# Reading a minibinder's interface with a DUF465 protein

The target is a DUF465 domain-containing protein: MSDQEQTEIRLEFAKLKQEHADFDAAINAMIATACDPLQIQRMKKKKLILKDKLSKLEDRIIPDIIA

The starting design is a 94-residue minibinder: SEEEAVEEFFKIAKKYGKKIVKAKDFAAADLYFRQLQLIFDPYLDRAEDENNNELAEKLMEIMDDILEKVYKKYKKKKKKAEKKGGKKGKKKNN

Predicted structure:
Amino acid sequence: MSDQEQTEIRLEFAKLKQEHADFDAAINAMIATACDPLQIQRMKKKKLILKDKLSKLEDRIIPDIIA
Amino acid sequence: SEEEAVEEFFKIAKKYGKKIVKAKDFAAADLYFRQLQLIFDPYLDRAEDENNNELAEKLMEIMDDILEKVYKKYKKKKKKAEKKGGKKGKKKNN
């Protein structure tokens, strides 16, 4: 895998990680305001889809051996 | 094991699905629904901590199936509670 591909994967990972955090914050706000539980569950499903994408990208990232 | 977690949650989800459907009013149905979500969350968290997306998908499918089965009765109870007029009228947009 080329350095350019690693850079692109790391950038996409960072982007999706931010989106996942945004969904998490949105879900917490919906719970706090007693939003429709069906909508809350749909948002949890979308967050899970993002987690799946993150896991697949993470498997393709070559770890930095420098902590 | 994965199969144990799936079977455990499946039994719980079916039990709560029945509670939601049999609930006397919206307040009871809503409470059972939120309790099911509180029980679901640790199962999903465990699967995510293990990076086991297959397990997470199976757990989510169980939840989706239960929600589809209870959706109509839950919504009906919700509308009935709103029609009682116990809430202050909300301004309707347009």

The binder's second and third helices face a mostly helical site. Target P37 and L38 form a nonpolar patch at one end, with Q41, K44 and K45 in the middle and L48, I49, K51 and D52 beyond. Nothing here has been assayed: structures and binding effects are all model predictions. Each design modifies the current lead, the best design so far.

## Around target D52

Does D45->N + N53->Q + K87->G outperform the starting design? Binder N53 hydrogen-bonds to target D52, while the other two have no lasting target contact.

Prediction: Yes, and it becomes the current lead. Q53 rests against target D52, and binder D64 settles against target K45. These modest changes do not clearly explain the gain.

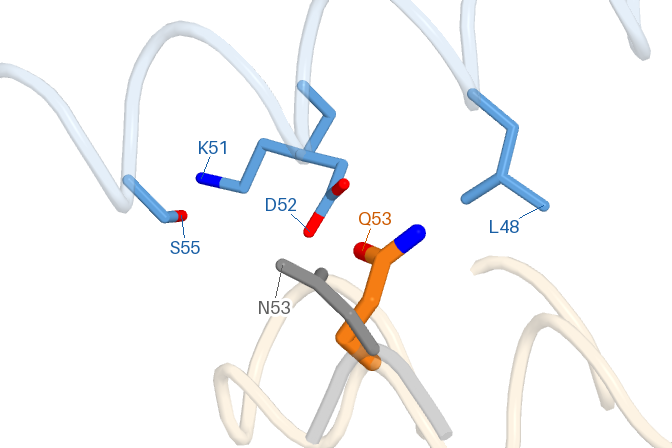
N53->Q near target L48, K51, D52 and S55, with the old side chain gray, the new one orange and target residues blue. Throughout, dashed lines are the polar contacts of just the one model drawn; the text follows the consensus of the predictions, so the two can differ.

Good or bad for binding: D30->E + Q53->R + M63->E? Binder D30 grazes target P37, Q53 touches target D52, and M63 lies against target Q41.

Prediction: Bad, so the lead stays. R53 and E63 form salt bridges with target D52 and K44, but binder Y74 loses target P37 and binder K78 loses its bridge to target D36. Such losses may outweigh the new charge pairs.

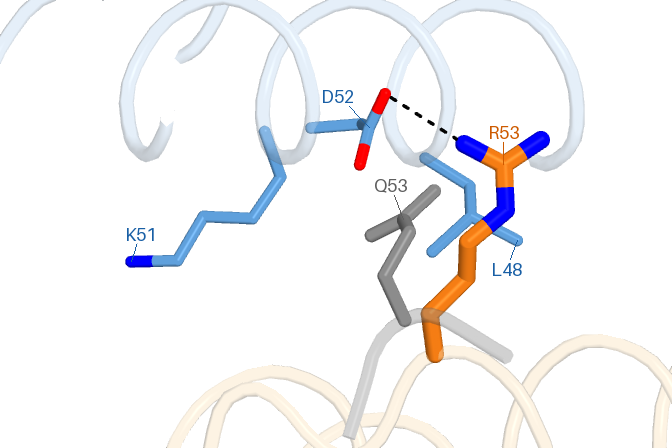
Q53->R beside target L48, K51 and D52.

Is binding gained or reduced with Q53->M + K91->I? Binder Q53 touches target D52, while K91 sits in a loop without a regular partner.

Prediction: Neither, and the lead is kept. M53 spreads across target L48, K51 and D52, yet the wider contact brings no evident benefit.

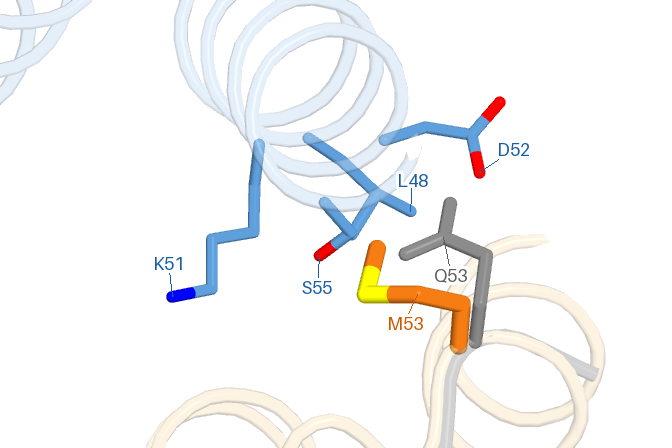
Q53->M with target L48, K51, D52 and S55.

If E57->W goes into the binder, is the complex more or less stable? E57, on the third helix, holds its negative charge near the likewise negative target D52.

Prediction: More stable, making this the current lead. W57 lies against target K45, L48 and I49. Tryptophan probably helps both by removing repulsion and by covering nonpolar surface with its broad ring system.

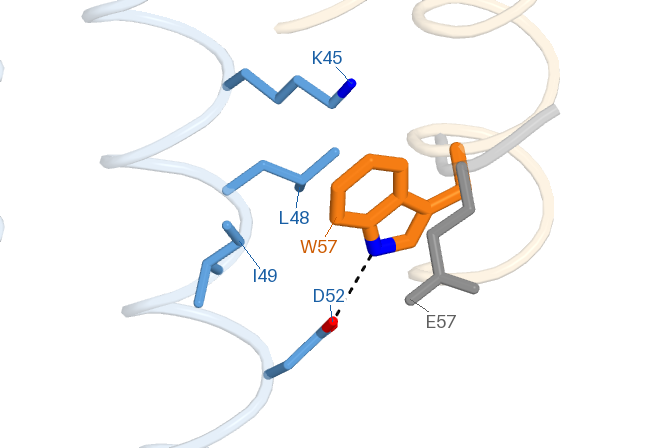
E57->W among target K45, L48, I49 and D52.

## From target P37 to the central lysines

Is the target bound less tightly after F33->L + N45->Y + A56->S? Binder F33 covers target P37 and L38, N45 has no consistent partner, and A56 meets target L48.

Prediction: No, about equally tightly, so the lead stands. L33 retains target P37, Y45 brushes target K47, and S56 still meets target L48. The contact between binder position 33 and target L38 appears dispensable.

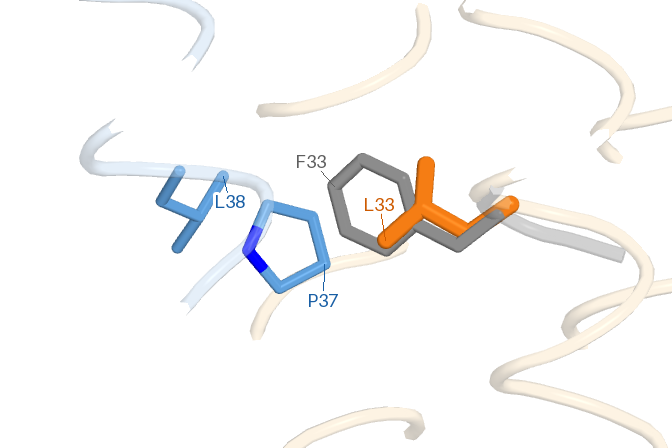
F33->L next to target P37 and L38.

Does Q37->K outperform the current lead? Binder Q37, on the second helix, rests on target P37 and hydrogen-bonds to its backbone.

Prediction: No, it falls far behind and is dropped. The lysine touches target P37 and I40 and bonds to target Q41, but the backbone bond disappears. Losing that bond and bringing positive charge near target K44 may both be costly.

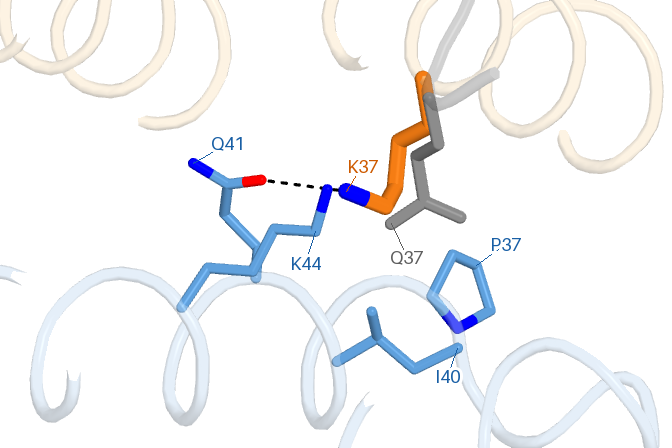
Q37->K amid target P37, I40, Q41 and K44.

Good or bad for binding: F40->Q + P42->N? Binder F40 only skims target Q41 and K44, and P42 makes no sustained target contact.

Prediction: Good, and both mutations carry forward. Q40 hydrogen-bonds to target K44, while binder D64 and the M60 backbone gain bonds to target Q41, although binder R34 loses its backbone partners. An amide plausibly suits this polar patch, and removing proline may steady the second helix. Their contributions cannot be separated.

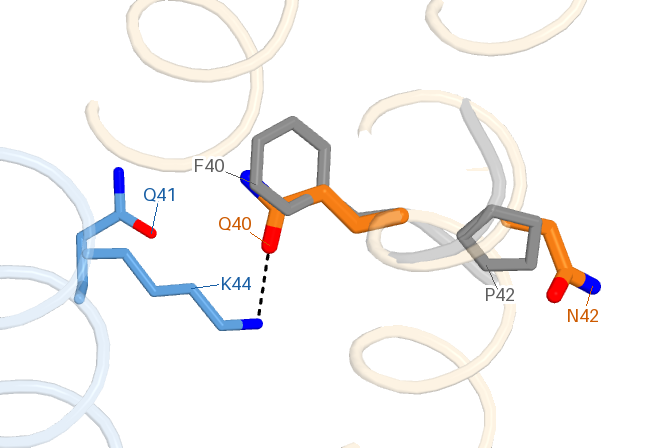
F40->Q + P42->N with target Q41 and K44.

Is binding gained or reduced with M60->N? Binder M60 lies across target K44, K45 and L48, and its backbone bonds to target Q41.

Prediction: Neither, so methionine stays. N60 keeps target L48 and adds a side-chain bond to target Q41, perhaps offsetting the lost packing against the lysines.

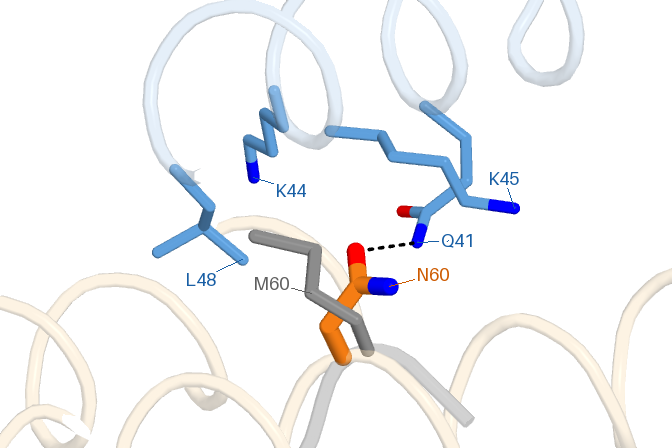
M60->N facing target Q41, K44, K45 and L48.

With K15->S + F33->M + D41->S + K72->P, is the complex more or less stable? Binder F33 touches target P37, and D41 forms a salt bridge with target K44. Neither mutated lysine engages the target consistently.

Prediction: More stable, and all four enter the current lead. M33 keeps target P37. S41 and the backbone of binder Q37 hydrogen-bond to target K44, while binder E48 reaches target H20 and K51. The smaller serine may let the second helix sit more snugly, but no single mutation can take the credit.

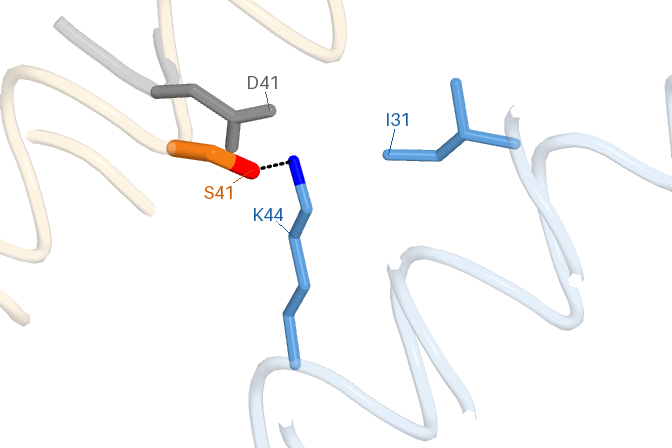
D41->S near target I31 and K44.

Is the target bound less tightly after M63->S? Binder M63 leans on target Q41.

Prediction: No, about equally tightly, and the lead is unchanged. Binder S63 and Q40 both gain hydrogen bonds to target Q41, suggesting that polar contacts can substitute for packing here.

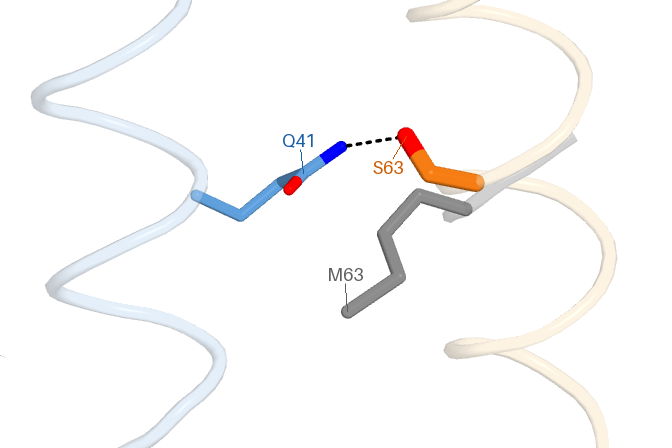
M63->S beside target Q41.

Does D30->Y + M60->S + Y74->K outperform the current lead? Binder D30 grazes target A34, M60 spans target Q41, K44, K45 and L48, and binder Y74 touches target P37.

Prediction: No, it is on par and is not adopted. Y30 meets target A34, S60 trades packing for a bond to target Q41, and K74 loses steady contact. Binder Y71 picks up target P37, which may help compensate.

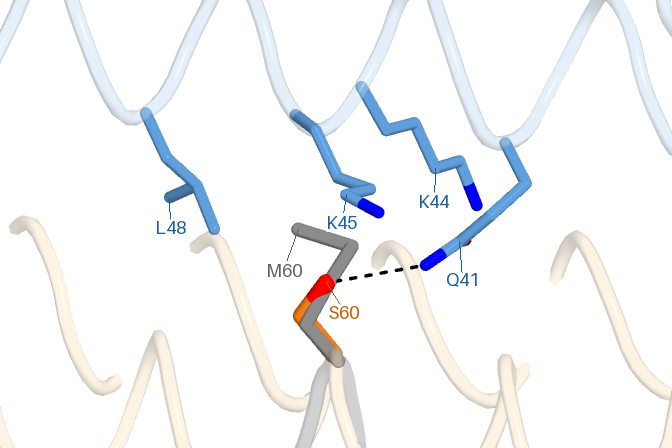
M60->S with target Q41, K44, K45 and L48.

## Target L48 and the flanks of the site

Good or bad for binding: E48->T? Binder E48 hydrogen-bonds to target H20 and lies against target L48 and K51.

Prediction: Neither, so the lead holds. Of those partners, T48 keeps only K51, implying that the bond to target H20 is not essential.

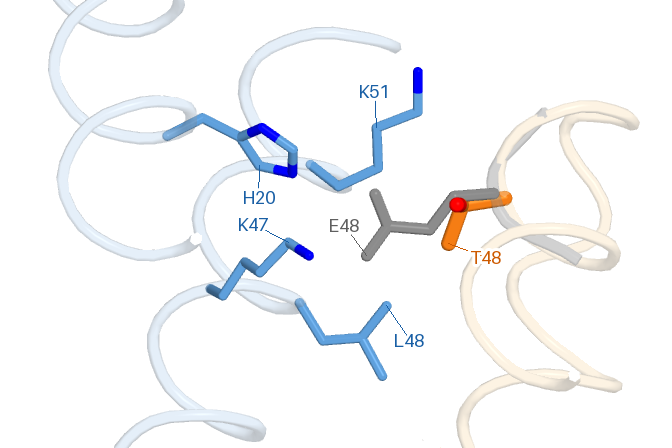
E48->T among target H20, K47, L48 and K51.

Is binding gained or reduced with A56->G? The methyl group of binder A56 sits against target L48.

Prediction: Neither, and alanine is retained. Glycine hardly reaches that leucine, so the methyl contact seems to contribute little.

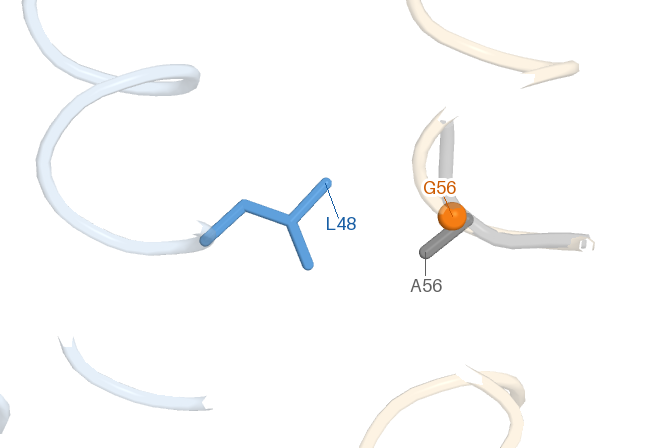
A56->G opposite target L48.

If L44->F + N51->L + A56->R + Y74->W goes in, is the complex more or less stable? Binder L44 brushes target K44, and loop residue N51 hydrogen-bonds to target K51. Binder A56 and Y74 touch target L48 and P37, respectively.

Prediction: Less stable, so the design is set aside. R56 and W74 keep those partners, but F44 and L51 have none, and binder E48 loses target H20. Lost hydrogen bonds, or a bulky positive arginine near target K51, could be responsible.

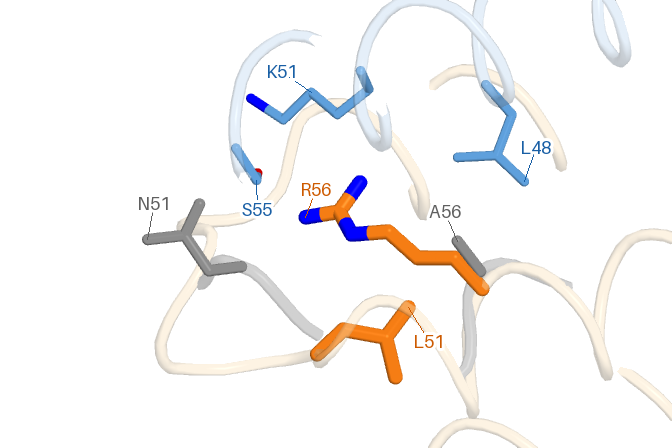
A56->R + N51->L near target L48, K51 and S55.

Is the target bound less tightly after A56->E + D64->R? Binder A56 meets target L48, while D64 hydrogen-bonds to target Q41 and forms a salt bridge with target K45.

Prediction: Yes, less tightly, and the lead remains. E56 still touches target L48, but R64 loses both partners, and binder M60 slips off target L48. Reversing the charge opposite a lysine is a likely cause, although glutamate at binder position 56 may contribute.

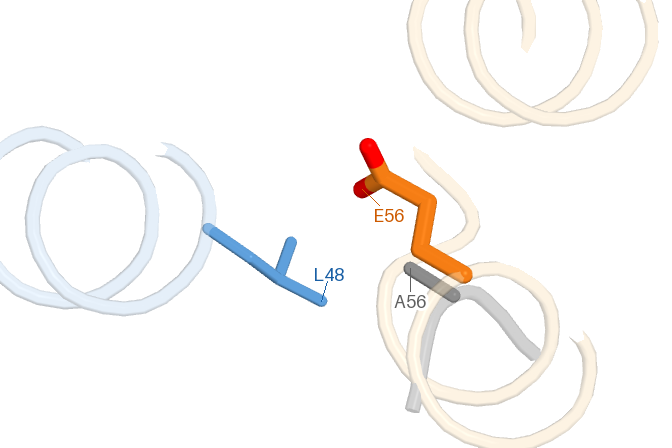
A56->E beside target L48.

Does E48->D + L67->V outperform the current lead? Binder E48 contacts target H20, L48 and K51, and binder L67 rests on target L38 and Q41.

Prediction: No, it performs comparably and is not carried forward. D48 forms a salt bridge with target K51, perhaps balancing its lost contacts. V67, still nonpolar, keeps both partners and adds target P37.

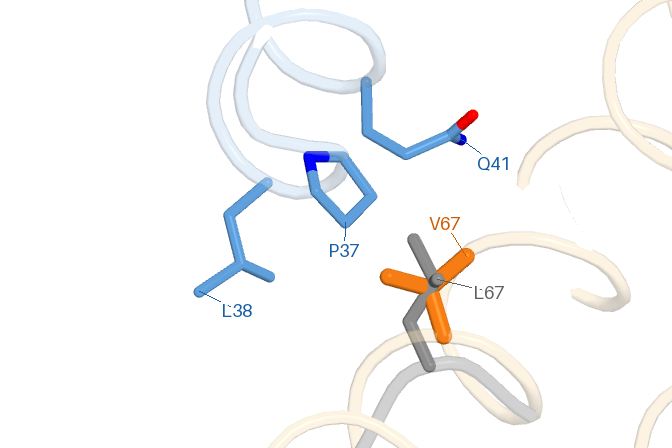
L67->V against target P37, L38 and Q41.

## The interface as a whole

The best design, predicted to bind far better than the start, combines K15->S + F33->M + F40->Q + D41->S + P42->N + D45->N + N53->Q + E57->W + K72->P + K87->G.

Its sequence is: SEEEAVEEFFKIAKSYGKKIVKAKDFAAADLYMRQLQLIQSNYLNRAEDENNQELAWKLMEIMDDILEKVYPKYKKKKKKAEKKGGGKGKKKNN

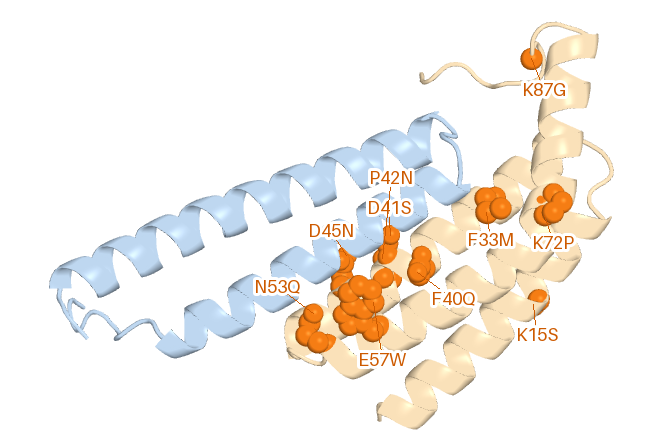
The final complex, with the target pale blue, the binder pale orange and side chains that differ from the start as orange spheres.

The predictions favor a polar center flanked by nonpolar packing. On the binder's second helix, they favor glutamine at 37 and neutral hydrogen-bonding side chains at 40 and 41 facing target K44, though the latter two arrive alongside other mutations. On the third helix, they favor tryptophan at 57 over target K45, L48 and I49, an acidic residue at 64 for target Q41 and K45, and a nonpolar residue at 67 near target L38.

Binder positions 33, 48, 60 and 63 tolerate the alternatives in otherwise neutral designs, and small residues look safest at 56. The predictions argue most strongly against lysine at 37, and also against negative charge at 57 and, less certainly, positive charge at 64. They give no reason to add salt bridges at the expense of established contacts.